# Antibody mutations at the surface of an archaeal FeoA protein

How can an antibody cover a surface where hydrophobic side chains lie among both acidic and basic ones? This site on an archaeal FeoA family protein spans strands, loops and a helix, and a binder must bury its nonpolar parts without leaving charges unpaired. All structures and binding outcomes here are computed, not measured.

Target: MRRLHELKPGTKAIVLDVEGNTTLKRKLLGMGLTRGAEVRIVRNAPLKDPMEIEVRRYRLTLRKAEAEKVIVEVRE

Starting antibody Fv: VH: QVQLQESGPGLVKPSQTLSLTCSFSGFSLSTSVIEVGWIRQPSGKGLEWLATIVGRDYKFYNPSLKSRLTISKDTSKNQVSLKITSVTAADTAVYFCARGNFSRDGYWGQGTLVTVSS VL: DIQMTQSTSSLSASVGDRVTITCRASQRPGETLAWYQQKPGKAVKLLIYYASNLFSGVPSRFSGSGSGTDYTLTISSLQQEDFATYFCQQQFGTPYTFGQGTKLEIK

Co-folded model of the target and the binder:
């Protein structure tokens, strides 16, 4: 079990939980980062902030502070 | 077809540990990331969420009961279990297990009655 | 904790009626709200998830709506099999709380 910001490009994972204050949690859940959602890491910026992920059919950009609140289970 | 079946002792004495098992057919706990939850309903009363296990062993507990609850999963048996320690009459209820893939796979068992009585 | 309030505990209606059941959250649940149907002796059924999405196999006469703290379940033309108790649940944060239930009875 890891946090989303720790994953390298190409890694697939399943969302287990979203932490953080109410505003951040609403934002992340509204972007489709709900429990059971499959995510794939597309790329990181040179300093690993921000990162781009794929959720369902969308690409999303997350700051490190946001991604570190997303708890995931790595697939394969 | 997805089916869930609760199994429990029927009758438990006060201060003992209540053990419940949810058995699954129609899917495998070992091949997918899913959530399984336990909910109870005292006679004539509302529903109370108890615990949920997601993925391998990521667990959520109702904070008011957390010190008494243990949820666990046995993928080899395709089962999820709940233990409730130090039971009292207030723990008398119908206990349901439910598979929820974030509300999209809302499959519940039919429930099993547990009565706490001396 | 987020409390879910269904202010109506019991509602009488006739076959063919349009019925609305309401649920109020004490804090915004981010539309992570589900509606369930319960009949005696039967497994609970999911009707609506994420406030407005119809679960697979649920008749289209069921619909959900709402935002902020106020949510509704609507049955557009009540059928005989719809007499049951209906619960809302928020899934935003633990404990994942249910409303008290609204029993829909034949008039």
């Amino acid at each position: 079990m890891r946090r989303l910001h720790e994953l390298k490009p190409g890694t697939k994972a399943i969302v287990l939980d979203v932490e953080g204050n109410t505003t951040l949690k609403r934002k992340l859940l509204g972007m489709g980062l709900t429990r059971g959602a499959e995510v794939r890491i597309v790329r990181n910026a040179p300093l690993k902030d921000p990162m781009e992920i794929e959720v369902r059919r969308y690409r999303l950009t997350l700051r490190k502070a946001e991604a570190e609140k997303v708890i995931v289970e790595v697939r394969e | 077809q997805v089916q869930l079946q609760e199994s429990g002792p029927g009758l438990v004495k006060p201060s003992q540990t209540l053990s419940l098992t949810c058995s699954f057919s129609g899917f495998s706990l070992s091949t997918s990331v899913i959530e399984v939850g336990w909910i109870r309903q005292p006679s004539g009363k509302g529903l109370e969420w108890l615990a949920t296990i997601v993925g391998r062993d990521y667990k959520f507990y109702n904070p008011s009961l957390k010190s008494r609850l243990t949820i666990s999963k046995d993928t080899s048996k395709n089962q999820v279990s709940l233990k409730i320690t130090s039971v009292t009459a207030a723990d008398t209820a119908v206990y349901f297990c439910a598979r929820g893939n974030f509300s999209r796979d809302g499959y519940w068992g039919q429930g099993t009655l547990v009565t706490v009585s001396s | 904790d987020i409390q879910m309030t269904q202010s109506t505990s019991s509602l009488s209606a006739s076959v063919g009626d349009r019925v609305t059941i309401t649920c109020r959250a004490s804090q915004r649940p981010g539309e992570t709200l589900a509606w369930y149907q319960q009949k005696p002796g039967k497994a609970v059924k999911l009707l609506i998830y994420y406030a407005s999405n119809l679960f697979s196999g649920v008749p289209s006469r069921f619909s959900g709506s709402g935002s902020g703290t106020d949510y509704t379940l609507t049955i557009s033309s009540l059928q005989q099999e719809d007499f049951a108790t209906y619960f809302c649940q928020q899934q935003f944060g633990t404990p994942y709380t249910f409303g008290q239930g609204t029993k829909l009875e034949i008039k």

Numbering is sequential along each chain. Binder residues carry a VH or VL label, and all others belong to the target. Each step modifies the running best, initially the starting Fv.

## Step 1: VH Y58A

Problem: VH Tyr58, in CDR-H2, lies against Met1, Leu16, Asp17 and Ile71 and hydrogen-bonds to Asp17. After Y58A, does predicted binding go down?

Solution: Yes, sharply. No reliable bound arrangement emerges, probably because a methyl group cannot replace the ring and its hydroxyl.

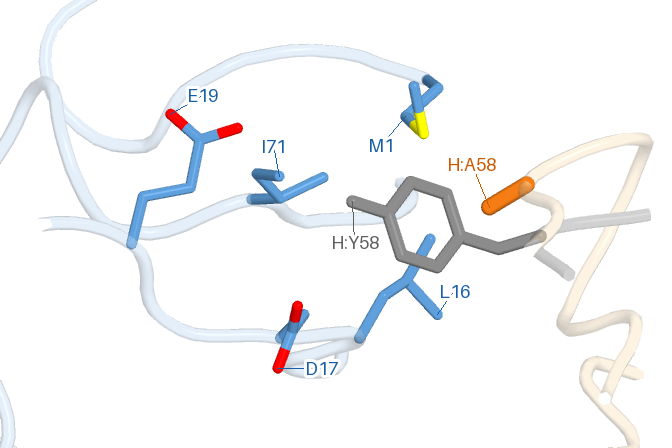
VH Y58A near Met1, Leu16, Asp17 and Ile71, with the old side chain gray, the new one orange and target residues blue. Throughout, dashed lines are the polar contacts of just the one model drawn; the text counts only contacts that most of the models share.

## Step 2: VL Y96W

Problem: VL Tyr96, in CDR-L3, touches and hydrogen-bonds to Arg35. Does Y96W reduce predicted affinity?

Solution: No, it raises it, and the mutation is kept. Tryptophan loses the hydrogen bond but stays against Arg35, which gains a bond from VL Gln91. The broader ring may suit arginine's flat, charged end.

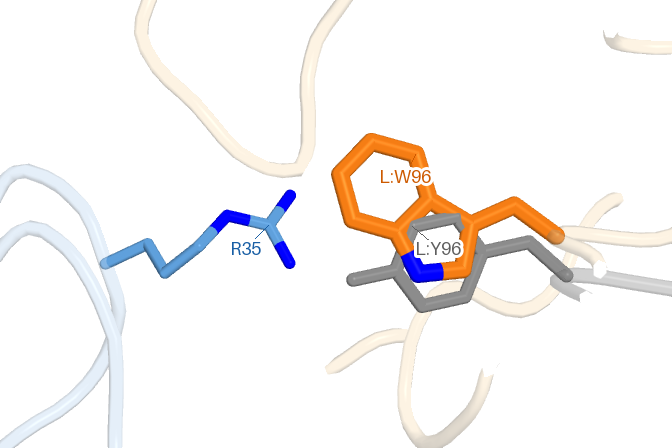
VL Y96W beside Arg35.

## Step 3: VL G93D

Problem: VL Gly93, in CDR-L3, only grazes Lys25. How would G93D change engagement with the target?

Solution: Predicted engagement is about the same, so glycine stays. Aspartate forms a salt bridge with Lys25, but the cost of shedding water may cancel the benefit.

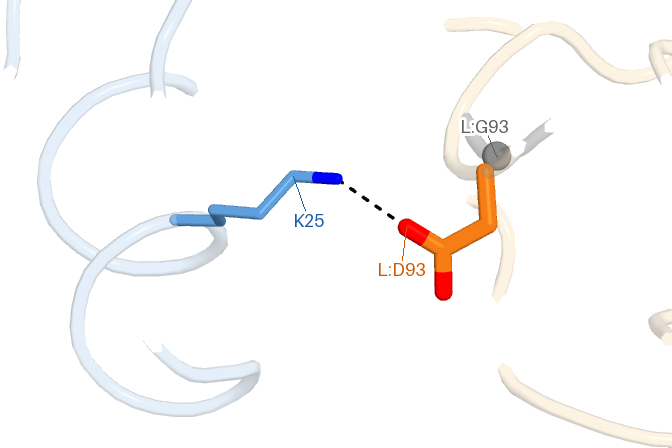
VL G93D beside Lys25.

## Step 4: VL F92S

Problem: VL Phe92, in CDR-L3, rests against Thr22, Lys25, Arg26 and Leu29, with a backbone hydrogen bond to Lys25. Will the target be bound less tightly after F92S?

Solution: Yes, far less tightly in the prediction, with no dependable pose. Serine is probably too small and polar to cover this helical patch.

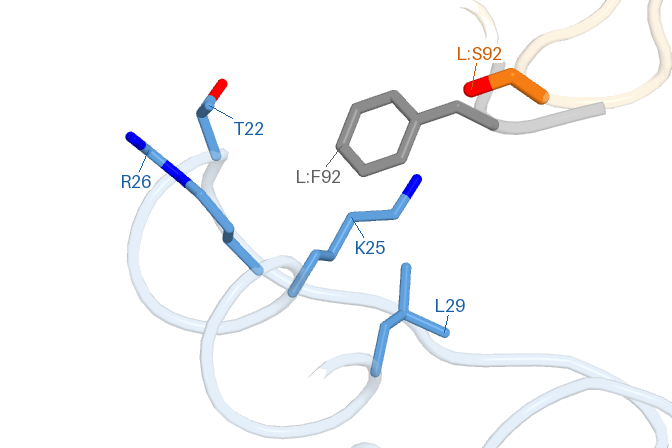
VL F92S with Thr22, Lys25, Arg26 and Leu29.

## Step 5: VH F102Y/VL F92Y

Problem: VH Phe102, in CDR-H3, contacts Ile14, Arg35 and Gly36, while VL Phe92 covers the helix. Imagine the running best with only F102Y/F92Y added. How would its affinity compare?

Solution: Predicted affinity is much lower, and the placement is uncertain. Either new hydroxyl could be hard to accommodate, and this step cannot separate them.

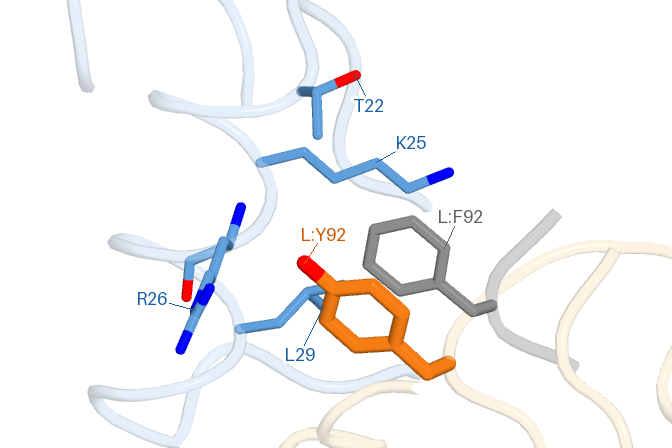
VL F92Y, one of the pair, with Thr22, Lys25, Arg26 and Leu29.

## Step 6: VL F92Y

Problem: After F92Y alone, at the VL ring facing Lys25, Arg26 and Leu29, does predicted binding go down?

Solution: Yes, steeply, again without a convincing complex. The hydroxyl may crowd the helix or be buried without a partner. This mutation suffices for a large loss, leaving the effect of VH F102Y unknown.

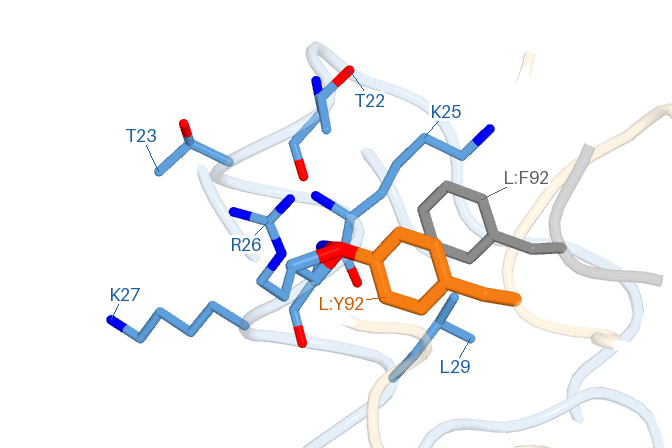
VL F92Y among target residues including Thr22, Lys25, Arg26 and Leu29.

## Step 7: VH Y58N

Problem: VH Tyr58 spans Met1, Leu16, Asp17 and Ile71. Does Y58N reduce predicted affinity?

Solution: Yes, it reduces it. Asparagine retains Met1 and Leu16 and hydrogen-bonds to Glu73, while VH Phe60 picks up Met1. These contacts apparently cannot make up for losing Asp17 and Ile71.

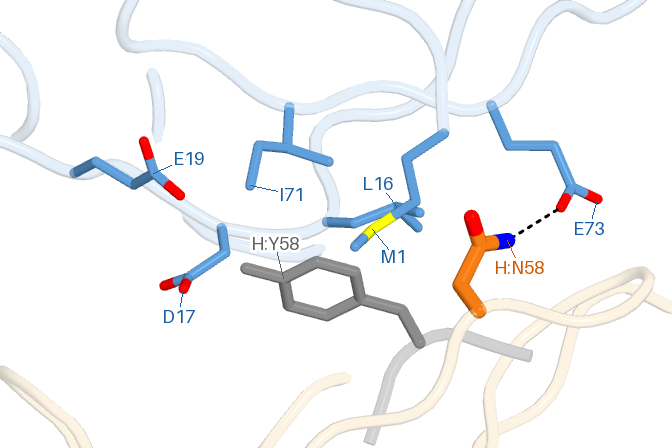
VH Y58N with Met1, Leu16, Asp17, Ile71 and Glu73.

## Step 8: VH R56E

Problem: VH Arg56, in CDR-H2, makes a backbone hydrogen bond to Glu73. How would R56E change engagement?

Solution: It greatly weakens predicted engagement, leaving no trustworthy pose. A backbone bond need not depend on the side chain, so repulsion between the new carboxylate and Glu73 is a plausible cause.

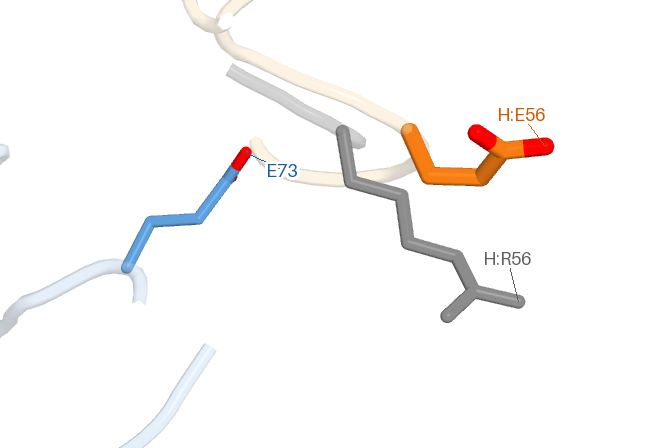
VH R56E near Glu73, with the variant overlaid on the earlier pose.

## Step 9: VH Y58L

Problem: VH Tyr58 combines ring packing with a hydrogen bond to Asp17. Will the target be bound less tightly after Y58L?

Solution: Yes, looser binding is predicted. Leucine touches Met1 and Leu16 but misses Asp17 and Ile71, and VL Gln91 loses its bond to Arg35. Hydrophobicity alone seems insufficient here.

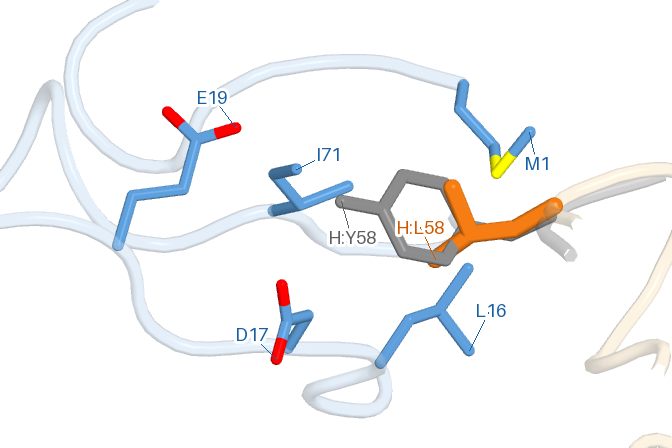
VH Y58L with Met1, Leu16, Asp17 and Ile71.

## Step 10: VH V33E/F102D

Problem: VH Val33, in CDR-H1, touches Ile14, and VH Phe102 covers Ile14, Arg35 and Gly36. Imagine a version differing only by V33E/F102D. How would its affinity compare?

Solution: Computed affinity is far lower, with no clear binding geometry. Two carboxylates near nonpolar Ile14 are probably costly, even with Arg35 nearby, though neither can be blamed individually.

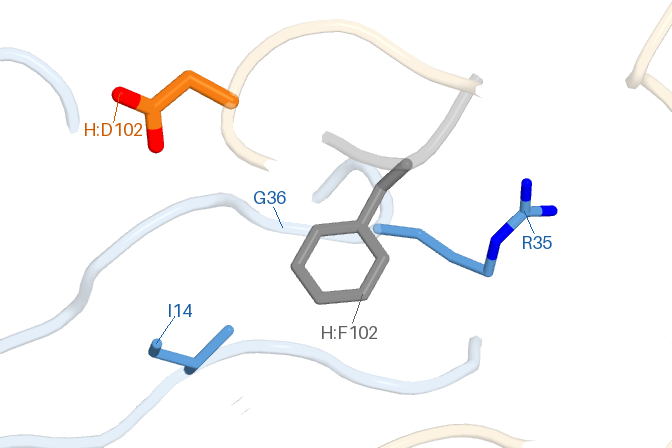
VH F102D near Ile14, Arg35 and Gly36, overlaid on the earlier pose.

## Step 11: VL F92A

Problem: VL Phe92 meets Thr22, Lys25, Arg26 and Leu29. After F92A, does predicted binding go down?

Solution: Yes, by a wide margin, and the pose is unresolved. Alanine adds no polar group, which suggests that losing the ring is itself damaging.

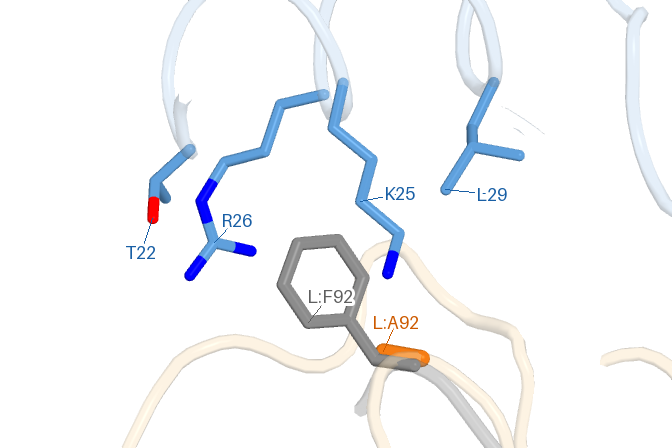
VL F92A near Thr22, Lys25, Arg26 and Leu29, overlaid on the earlier pose.

## Step 12: VH V54L/VL W96Y

Problem: VH Val54, in CDR-H2, brushes Leu16, and VL Trp96 lies against Arg35. Does V54L/W96Y reduce predicted affinity?

Solution: Yes, severely, and no reliable complex is modelled. Undoing step 2 probably contributes, and the longer leucine may crowd the interface, but it is not tested alone.

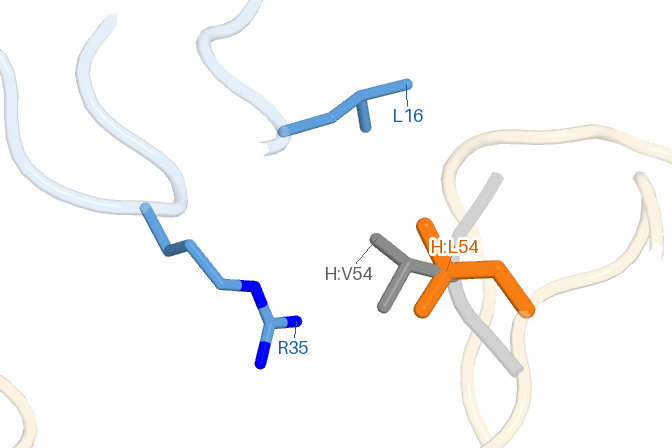
VH V54L with Leu16 and Arg35.

## Step 13: VH S103D

Problem: VH Ser103, in CDR-H3, makes only glancing contact with Arg35. How would S103D change engagement?

Solution: Modelled engagement is roughly unchanged, so the mutation is not kept. Aspartate touches and hydrogen-bonds to Thr34, pairs backbones with Arg35 and forms a salt bridge with the target's Arg56. Meanwhile VH Phe102 loses contact with Arg35, perhaps offsetting these gains.

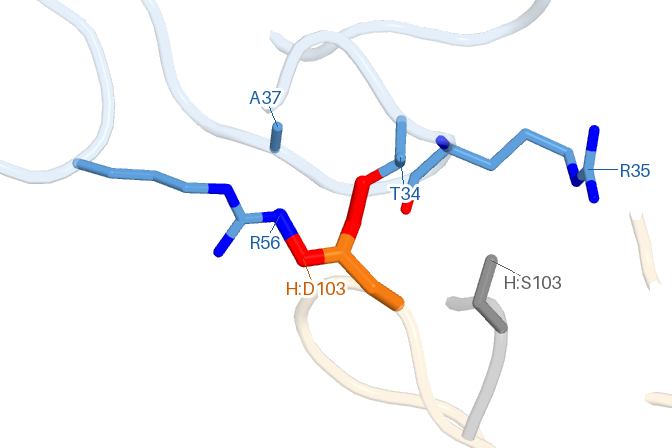
VH S103D with the target's Thr34, Arg35 and Arg56, the old binder overlaid on the new pose.

## Step 14: VH F60K

Problem: VH Phe60, in CDR-H2, sits against Asp17 and Arg35. Will the target be bound less tightly after F60K?

Solution: No, much tighter binding is predicted, and this becomes the running best. Lysine keeps contact with Asp17 and adds a salt bridge to it. Elsewhere, VH Asp57 gains a hydrogen bond to the Met1 backbone, and VH Phe102 reaches Leu16. A positive charge probably complements Asp17 better than a nonpolar ring does.

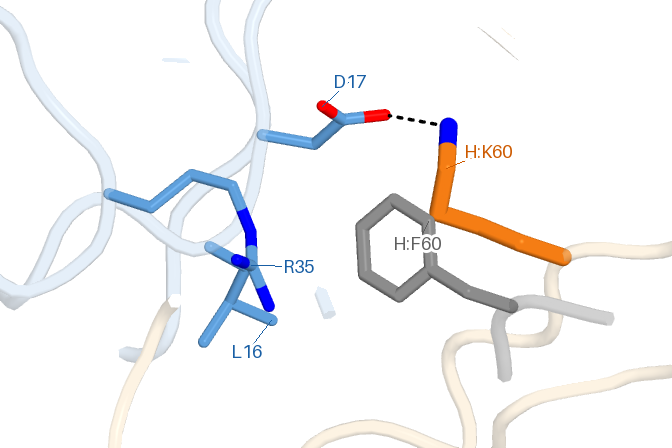
VH F60K with Leu16, Asp17 and Arg35.

## Step 15: VH S103G/G106I

Problem: In CDR-H3, VH Ser103 now hydrogen-bonds to Arg35, while VH Gly106 has no lasting target contact. Imagine adding only S103G/G106I. How would affinity compare?

Solution: Predicted affinity is higher, and both mutations are kept. Glycine just skims Arg35, isoleucine makes no consistent contact, and VL Gln91 gains packing against Arg35. These contacts do not clearly explain the gain, and neither mutation can take sole credit.

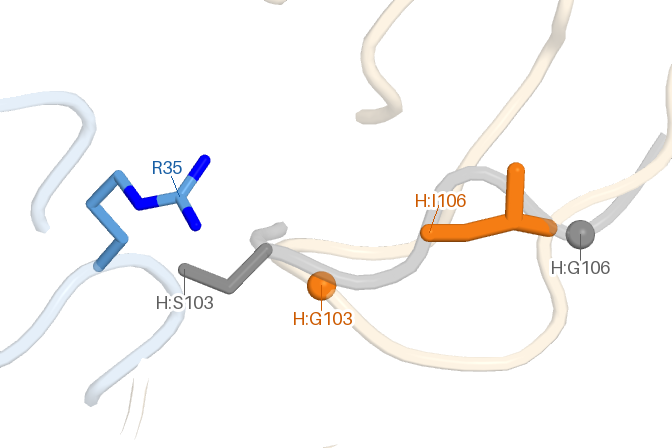
VH S103G/G106I, shown with Arg35.

## The resulting design

The overall best carries VH F60K/S103G/G106I and VL Y96W. It is predicted to bind far better than the start, through a confidently modelled interface.

Final Fv: VH: QVQLQESGPGLVKPSQTLSLTCSFSGFSLSTSVIEVGWIRQPSGKGLEWLATIVGRDYKKYNPSLKSRLTISKDTSKNQVSLKITSVTAADTAVYFCARGNFGRDIYWGQGTLVTVSS VL: DIQMTQSTSSLSASVGDRVTITCRASQRPGETLAWYQQKPGKAVKLLIYYASNLFSGVPSRFSGSGSGTDYTLTISSLQQEDFATYFCQQQFGTPWTFGQGTKLEIK

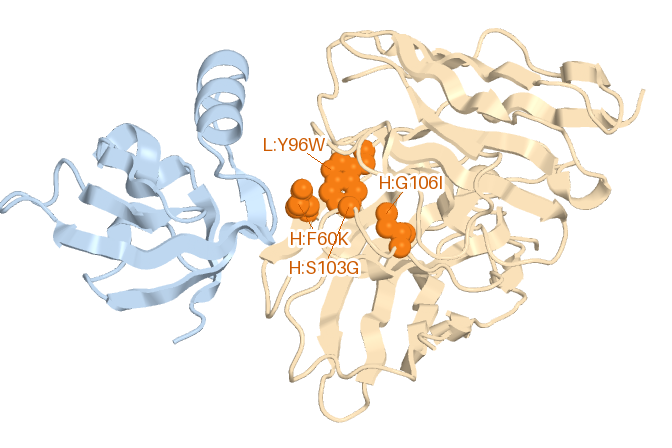
The final complex, with the target pale blue, the binder pale orange and side chains that differ from the start as orange spheres.

## What does this target want from a binder?

The predictions favor particular aromatic rings: VH Tyr58 across Met1, Leu16, Asp17 and Ile71, VL Phe92 on the helix, and VL Trp96 against Arg35. That arginine is also met by VH Glu35, VH Phe102 and VL Gln91. Near the acidic residues they favor positive side chains, with VH Lys60 at Asp17 and VH Arg56 by Glu73. In CDR-H3, they favor VH Gly103 and VH Ile106 as a pair.

They disfavor shrinking VH Tyr58, shrinking VL Phe92 or giving it a hydroxyl, reversing the charge of VH Arg56, and placing two acids beside Ile14. An extra salt bridge does not guarantee a gain, since the variants that add one to the target's Lys25 or Arg56 leave predicted binding level.